Scientist: The target is a bacterial protein of the nuclear transport factor 2 family, and the binder is a small helical protein of 86 residues. Here are the two chains we begin with.
Target sequence: MAWYKSTPATTKGRGPMKLKHLLALAVLTTCAWAQNTASARAEDEAAIRKAALDYVEGWYEGNGDRMQAAVHPSLAKRIARTDAATGKTQLQELSAEQLVKYTRDGGGKKTPPAEQVKDVKILDIFQNAATVRAEMAGWVDYMHLAKVDGQWRIVNVLWATKPKK
Starting binder: MSEAQREMERLLEEFKRAARRVKEKAEREGLPNKQTLAEVSAVMEEPKARAERLLADNPGSGLTKSDVQMFAFFTWNFVEENFDTN

Folding the sequences together gives this model.
């Protein structure tokens, strides 16, 4: 068996790391991690905002293809509506297909451009899920988005109308 | 488009006409808003029941549960657009 001994003569490159070298390594590692995190967050925010704006602008334009690109095929869009006479509430639902058709039929084109509201706020992003508040001319949409196959799409909307008066 | 599908479209327009008559009556007679909403709710009952019957009675027509849901959605939209529901 061949034995070799480590020698202390090469210690400068292999010796105990000085405090300055440890701090410098920690700073460089922390900076790289922070830049990667900031870039990934910025990409998610841009894609989420784009999906929400495609929904909102697609609606006003009557652009069903734009709406279809924004929503997941399994979308559920829901509103709770209360009969003022009976006090009974029902939960009404639209599918992606119904929303796209209603958009293409020009449901949103009834809103004059000067009255259009397109206020999109990202409320939270966590992993592959996000929450957005989109204020429109006559209502507010609370959206849930999911990242599905690398693409952010709207999967739920809960909405409510603004008071008329 | 099937005859049942055309009847669904006519039914929505029949509701809108009935609701407009309620609005005109309320304005003419000075009805309180609570009473006006009760009358709109009452005129909605028959069209809703007819929409459900159209689906049930016409299998294979192309009508679906989705069409009845859209009927309900549009009737509520019309009421919210034309009456004070707050």
């Amino acid at each position: 068996m061949a034995w070799y001994k480590s020698t202390p003569a090469t210690t400068k490159g292999r010796g105990p790391m000085k405090l300055k070298h440890l701090l410098a390594l920690a700073v460089l590692t922390t900076c790289a991690w922070a830049q990667n995190t900031a870039s990934a967050r910025a990409e998610d925010e841009a894609a989420i905002r784009k999906a929400a704006l495609d929904y909102v602008e697609g609606w006003y334009e009557g652009n069903g293809d734009r709406m279809q690109a924004a929503v997941h095929p399994s979308l559920a869009k829901r509103i709770a509506r209360t009969d003022a006479a009976t006090g009974k509430t029902q939960l009404q639902e639209l599918s992606a297909e119904q929303l796209v058709k209603y958009t293409r039929d020009g449901g949103g084109k009834k809103t004059p451009p000067a009255e259009q509201v397109k206020d999109v706020k990202i409320l939270d992003i966590f992993q592959n899920a996000a929450t957005v508040r989109a204020e429109m001319a006559g209502w507010v949409d609370y959206m849930h988005l999911a990242k599905v196959d690398g693409q952010w799409r709207i999967v739920n909307v809960l909405w409510a109308t603004k008071p008329k008066k | 488009m099937s005859e049942a599908q055309r009847e669904m479209e006519r039914l929505l327009e029949e509701f809108k006409r009935a609701a407009r008559r309620v609005k005109e009556k309320a304005e003419r007679e000075g009805l309180p808003n609570k009473q006006t909403l009760a009358e709109v709710s009452a005129v909605m009952e028959e069209p809703k029941a007819r929409a459900e019957r159209l689906l049930a009675d016409n299998p294979g027509s192309g009508l679906t549960k989705s069409d009845v849901q859209m009927f309900a959605f549009f009737t509520w939209n019309f009421v919210e657009e034309n009456f004070d529901t707050n």
How does the binder sit on the target?

Colleague: Mostly through its third helix. In the model, binder Phe73 lies against target Leu94, Tyr102 and Trp159, with Phe74 also against Tyr102 and Met70 against Leu94 and Gln98. Binder Trp76 covers a strand surface formed by target Arg81, Thr82, Asp83 and Gln92. Polar contacts surround these: binder Ser66 hydrogen-bonds to Gln98, Asn77 to Arg81, and Glu80 forms a salt bridge with Arg81. The second helix adds Leu37 against Ala84 and a hydrogen bond from Ser41 to Asp83. Both the structures and the binding effects we discuss are computed, not measured, so whether any of these designs really binds is unknown.

Scientist: Take Glu81→Lys first. The glutamate is near the end of helix 3, where it forms a salt bridge with target Lys110 and its backbone hydrogen-bonds to Lys164. What does lysine do?

Colleague: This mutant is predicted to weaken binding, so the parent stays as it is. The model finds no settled position for Lys81. A likely reason is charge: the substitution puts a positive side chain near two target lysines, where a negative one had been.

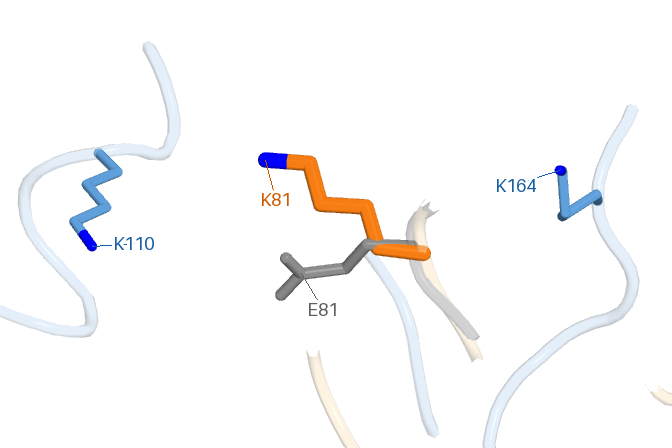
Close-up of Glu81→Lys with target Lys110 and Lys164; the old side chain is gray, the new one orange and the target's residues blue. Only one of the repeated predictions is pictured each time, with dashes for its possible hydrogen bonds; the text counts only contacts that most of the models share.

Scientist: Next is Asn86→Asp, at the binder's very last residue. The asparagine lies in a loop and only grazes target Pro163 and Lys164. Does a negative charge matter there?

Colleague: Binding is predicted to stay about the same, and the parent is kept. Asp86 shows no lasting contact with the target. The old residue contributed little contact, so there was probably little to lose.

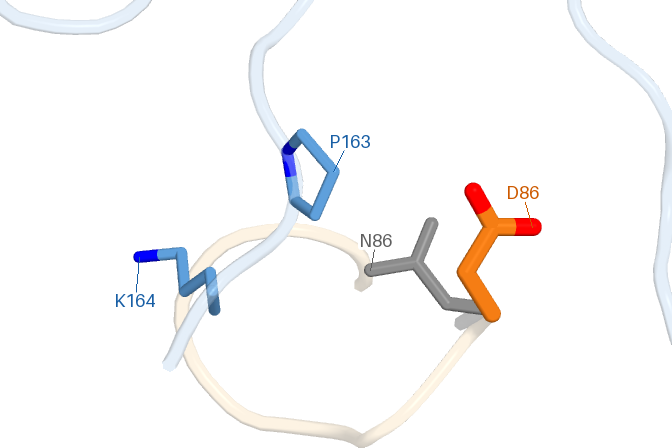
Close-up of Asn86→Asp with target Pro163 and Lys164.

Scientist: Now Ala72→Glu, in the middle of helix 3. The alanine makes only slight contact with target Gln92. What happens with a longer, charged side chain?

Colleague: The mutant is predicted to strengthen binding, and it becomes the new parent, carrying Glu72. The glutamate now hydrogen-bonds to target Gln90. Alanine's side chain is too short and nonpolar for that, so the added polar contact is a plausible source of the gain.

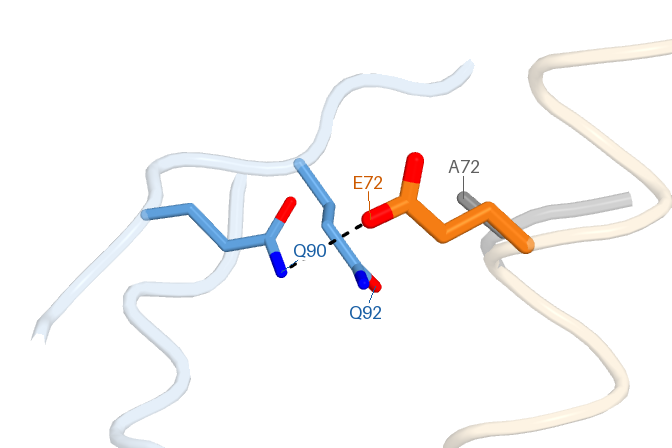
Close-up of Ala72→Glu with target Gln90 and Gln92.

Scientist: The next mutant has two substitutions on helix 3, Met70→Leu and Phe74→Met. Met70 rests on target Leu94 and Gln98, and Phe74 on Tyr102. Can the site accept both?

Colleague: Together they are predicted to weaken binding, and the parent remains. Leu70 has only marginal contact with Leu94 and Gln98, while Met74 still lies against Tyr102. Binder Asn77 gains a hydrogen bond to Tyr102, but that does not rescue the mutant. The thinner contact at position 70 may contribute, as may the loss of an aromatic ring at 74; the pair cannot be separated here.

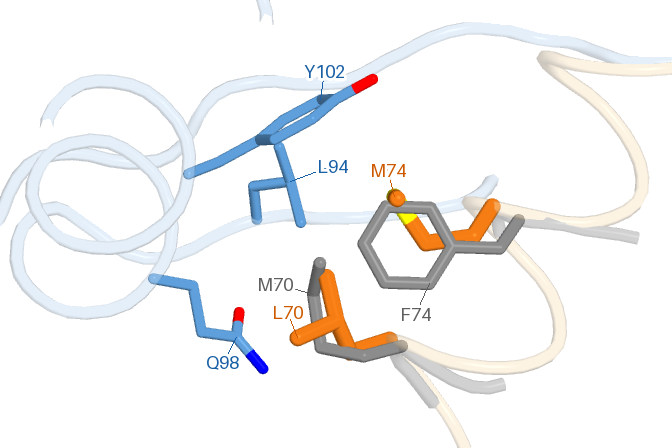
Close-up of Met70→Leu and Phe74→Met with target Leu94, Gln98 and Tyr102.

Scientist: Then Glu80→Leu. The glutamate, on helix 3, packs against target Arg81 and forms a salt bridge with it. What if the side chain is greasy instead?

Colleague: A large loss: the mutant is predicted to weaken binding strongly, and the parent is unchanged. Leu80 has no reliable placement in the model. Leucine carries no charge, so it cannot pair with Arg81, which probably accounts for at least part of the drop.

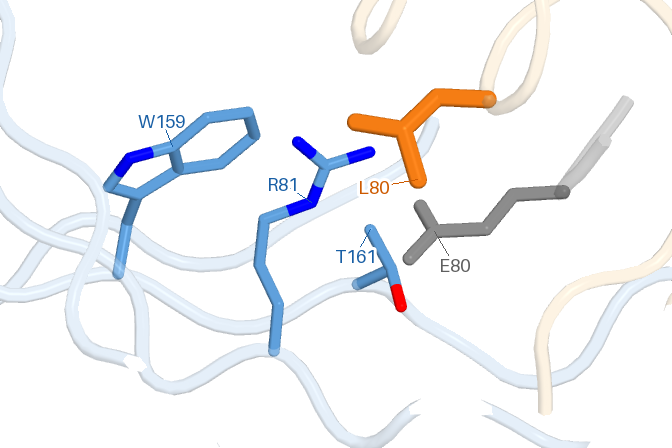
Close-up of Glu80→Leu with target Arg81, Trp159 and Thr161.

Scientist: Another double mutant: Pro47→Tyr on helix 2 and Glu72→Met on helix 3. Pro47 has no steady contact with the target, while Glu72 has its hydrogen bond to Gln90. Where does that lead?

Colleague: The pair is predicted to strengthen binding, so Tyr47 and Met72 both go into the new parent. The contacts don't explain it. Tyr47 does not touch the target steadily either, and Met72 merely brushes Gln92, with the bond to Gln90 gone. At this point neither substitution can be given the credit.

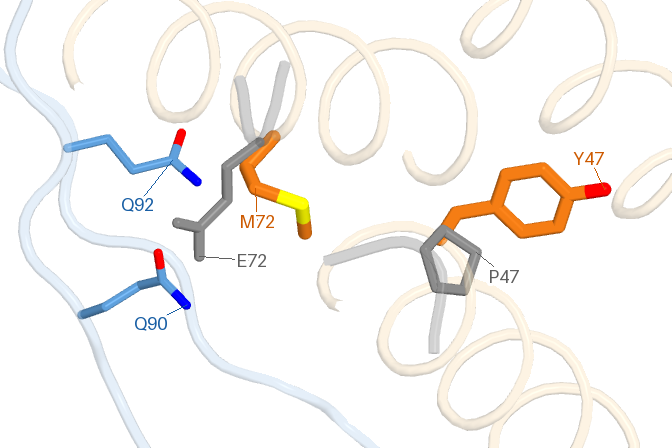
Close-up of Glu72→Met and Pro47→Tyr with target Gln90 and Gln92.

Scientist: Phe73→Gln is next. This phenylalanine sits on helix 3 against target Leu94, Tyr102 and Trp159. Can a polar side chain take its place?

Colleague: It is predicted to weaken binding by a wide margin, and the parent is retained. Gln73 turns to different partners, packing against Gln92 and hydrogen-bonding to the backbone of Glu93. Elsewhere, Met70 moves onto Tyr102 and Glu80 onto Thr161, while binder Lys16 comes near target Lys110, a pairing of like charges. The likely main cost is the aromatic ring, along with its contacts to Tyr102 and Trp159.

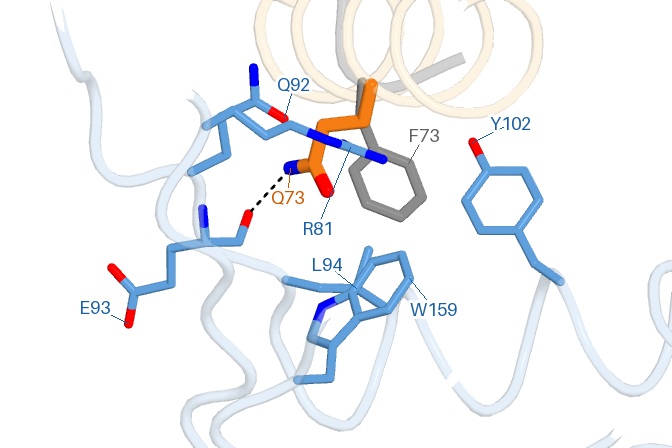
Close-up of Phe73→Gln with target Arg81, Gln92, Glu93, Leu94, Tyr102 and Trp159.

Scientist: Let's put Glu80→Leu into this parent, which has Tyr47 and Met72. Glu80 still packs against target Arg81 and pairs with its charge. Does the new background change the answer?

Colleague: No. Leucine is again predicted to weaken binding severely, and the parent stands. As before, the model gives Leu80 no dependable position. The same inference holds: an uncharged side chain cannot replace the salt bridge to Arg81.

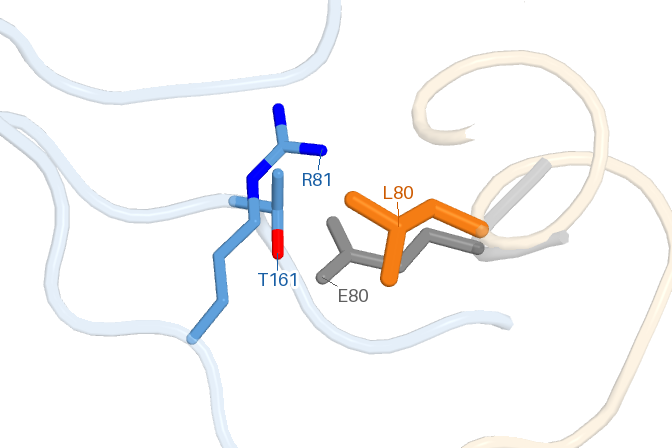
Close-up of Glu80→Leu with target Arg81 and Thr161.

Scientist: Now Ser41→Asn and Phe74→Val together. Ser41, on helix 2, hydrogen-bonds to target Asp83; Phe74, on helix 3, lies on Tyr102. How does this mutant fare?

Colleague: Far below the parent, which is kept: the two substitutions are predicted to weaken binding greatly. Neither Asn41 nor Val74 has a trustworthy placement. Valine is smaller than phenylalanine and has no ring to set against Tyr102, which may matter, but the change at 41 could be equally responsible.

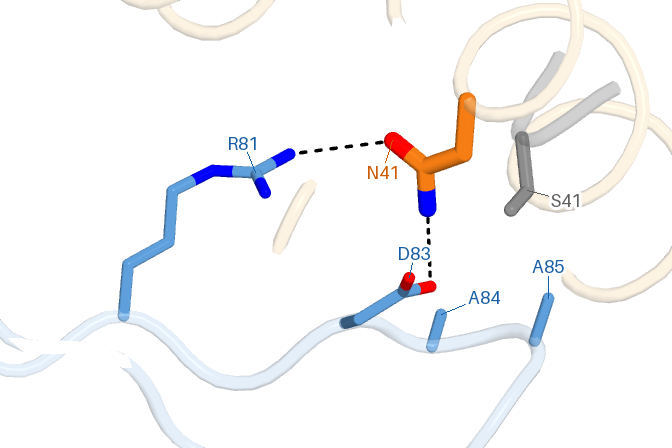
Close-up of Ser41→Asn with target Arg81, Asp83, Ala84 and Ala85.

Scientist: What about Met72→Glu, keeping Tyr47? The methionine has only a light contact with target Gln92.

Colleague: This mutant is predicted to strengthen binding, and it becomes the parent, now with Tyr47 and Glu72. The hydrogen bond from Glu72 to Gln90 returns, a polar match that methionine's side chain cannot offer. It also clarifies the earlier pair. This parent differs from the earlier Glu72 parent only by Tyr47 and ranks above it, so the predictions credit Tyr47 with a gain of its own, though no target contact explains it.

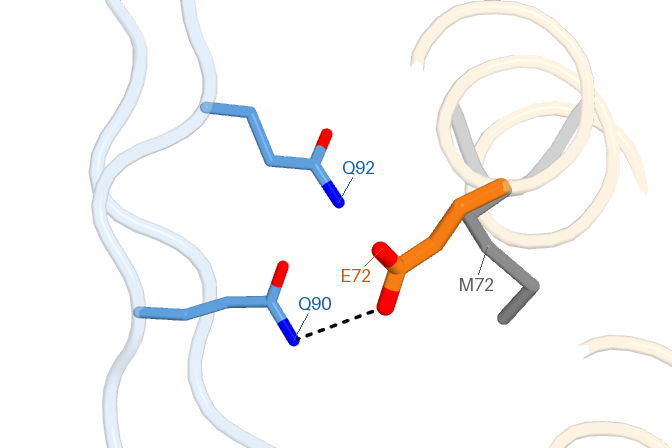
Close-up of Met72→Glu with target Gln90 and Gln92.

Scientist: Back to position 81, this time with Glu81→Ile. In this parent the glutamate makes just a faint contact with target Lys164. Is a nonpolar side chain acceptable?

Colleague: It is predicted to weaken binding, so Glu81 stays in the parent. The backbone of Ile81 does hydrogen-bond to Lys164, yet that does not make up the difference. As with lysine, the substitution removes a negative charge from a region with target lysines, which is the likeliest reason.

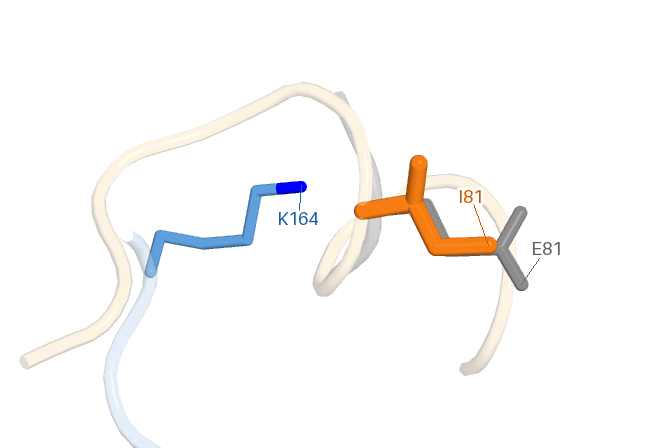
Close-up of Glu81→Ile with target Lys164.

Scientist: And Asn86→Asp in the current parent, where Asn86 packs against target Pro163?

Colleague: Predicted binding is essentially unchanged, and the parent carries on with Asn86. Asp86 keeps its place on Pro163 and adds a hydrogen bond to the backbone of Lys164, while the backbone of binder Glu80 also bonds to Lys164. These extra contacts bring no predicted benefit, and the model doesn't show why.

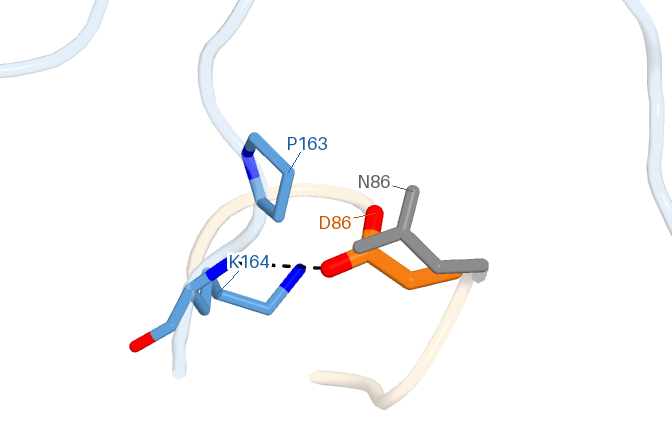
Close-up of Asn86→Asp with target Pro163 and Lys164.

Scientist: Phe73→Leu keeps position 73 nonpolar but drops the ring. The phenylalanine still contacts target Leu94, Tyr102 and Trp159. Is being greasy enough?

Colleague: Apparently not: the mutant is predicted to weaken binding heavily, and the parent holds. Leu73 packs on Gln92 and Leu94 but no longer on Tyr102 or Trp159. Binder Met70 shifts onto Tyr102, and Glu80 packs on Arg81 and hydrogen-bonds to Thr161, while Trp76 loses Gln90. Glutamine and leucine both lack the ring and both lose the two aromatic partners, so ring and size seem to matter here, not just greasiness.

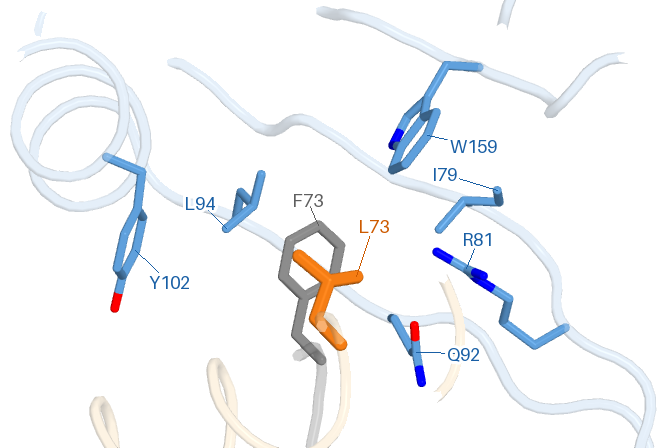
Close-up of Phe73→Leu with target Ile79, Arg81, Gln92, Leu94, Tyr102 and Trp159.

Scientist: Next, Glu24→Arg on helix 1 with Ala38→Arg on helix 2. Glu24 has no steady target contact, and Ala38 just skims target Ala85. Do two arginines shift anything?

Colleague: The mutant is predicted to bind about as well as the parent, which is not replaced. Arg24 remains without a steady contact, and Arg38 meets Ala85 as lightly as alanine did. With the interface barely altered, a flat result is unsurprising.

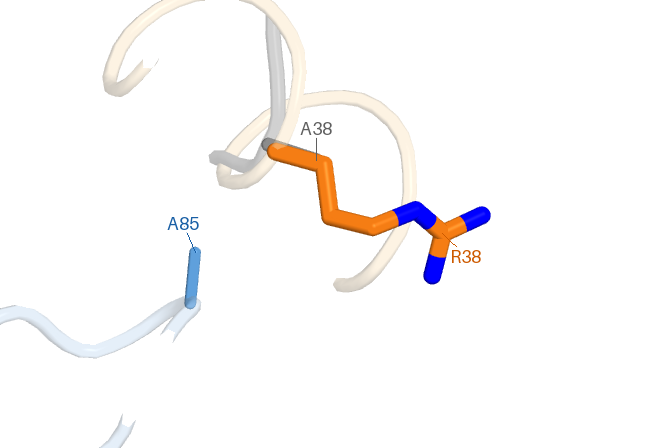
Close-up of Ala38→Arg with target Ala85.

Scientist: Then Glu81→Tyr with Thr85→Leu. Glu81 touches target Lys164 faintly, and Thr85, in the loop after helix 3, does the same with Ala84. What does the pair do?

Colleague: It is predicted to weaken binding, and neither substitution is adopted. Tyr81 has the same faint contact with Lys164, and Leu85 has no steady one. Binder Leu37 gains packing on Ala84, but Trp76 loses Gln90. Losing the negative charge at 81 fits the earlier results there, though Leu85 may share the blame.

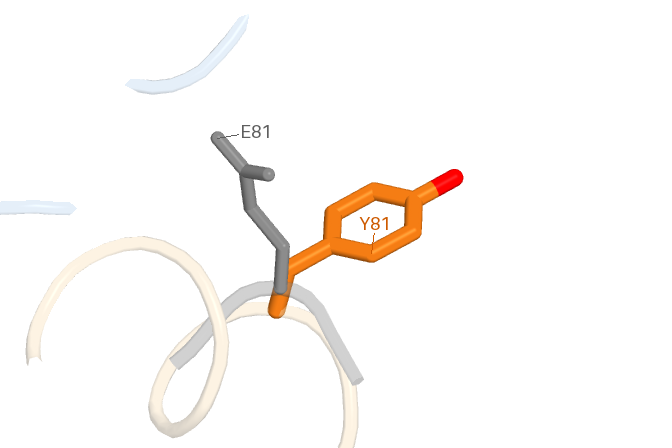
Close-up of Glu81→Tyr, with no target residue close enough to be drawn.

Scientist: What of Glu14→Arg, on helix 1, where the glutamate has no steady contact with the target?

Colleague: No real change in binding is predicted, so the parent stays. Arg14 has no steady contact either, and reversing a charge that far from the interface probably has little to act on.

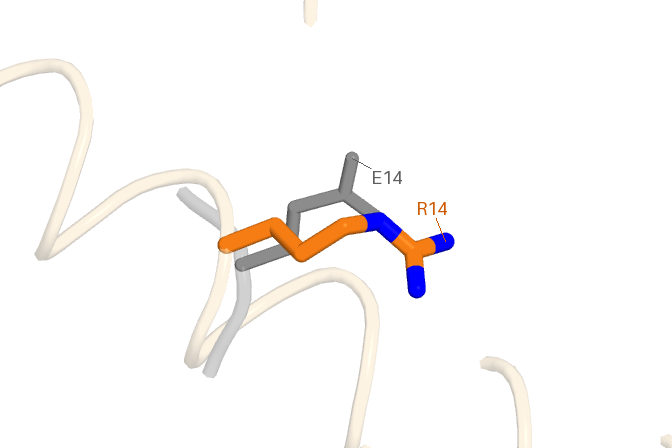
Close-up of Glu14→Arg, with no target residue close enough to be drawn.

Scientist: Which design stands at the end?

Colleague: The parent with Pro47→Tyr and Ala72→Glu, predicted to bind far more strongly than the starting design.
Final binder: MSEAQREMERLLEEFKRAARRVKEKAEREGLPNKQTLAEVSAVMEEYKARAERLLADNPGSGLTKSDVQMFEFFTWNFVEENFDTN

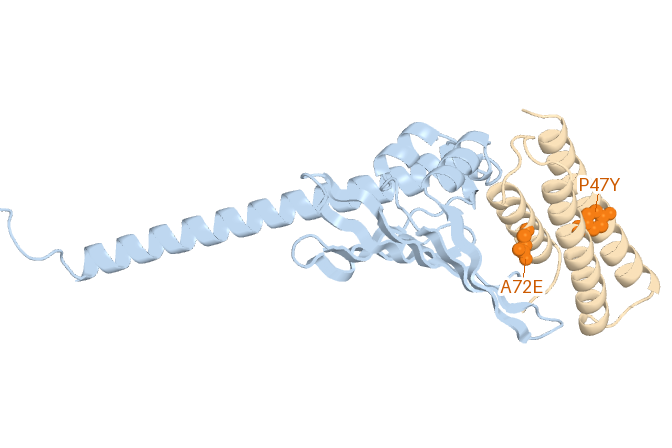
The whole final complex, with the target pale blue, the binder pale orange and the side chains that differ from the start shown as orange spheres.

Scientist: So what does this target want from a binder?

Colleague: The predictions favor a helix that sets an aromatic side chain into the pocket lined by target Leu94, Tyr102 and Trp159, with polar and acidic groups around it. Position 73 should stay phenylalanine, since glutamine and leucine both cost a great deal. Position 80 needs an acid to pair with target Arg81; leucine fails there in two backgrounds. Position 72 favors glutamate, which reaches Gln90, over alanine or methionine. Position 81 also favors glutamate, near target lysines: lysine and isoleucine each weaken predicted binding, and tyrosine does so alongside a second change.

Other lessons are less certain. Met70, Phe74 and Ser41 look worth keeping, but they were altered only in pairs. Trp76, Asn77, Ser66 and Gln69 make contacts in the final model, yet none was tested. Tyr47 helps in the predictions without a visible reason.

What to avoid is greasy or positive side chains where the binder's acids face target Arg81 or the lysines, and anything without a ring at 73. Changes at 14, at 86, or at 24 and 38 together make little predicted difference, so effort is better spent on helix 3.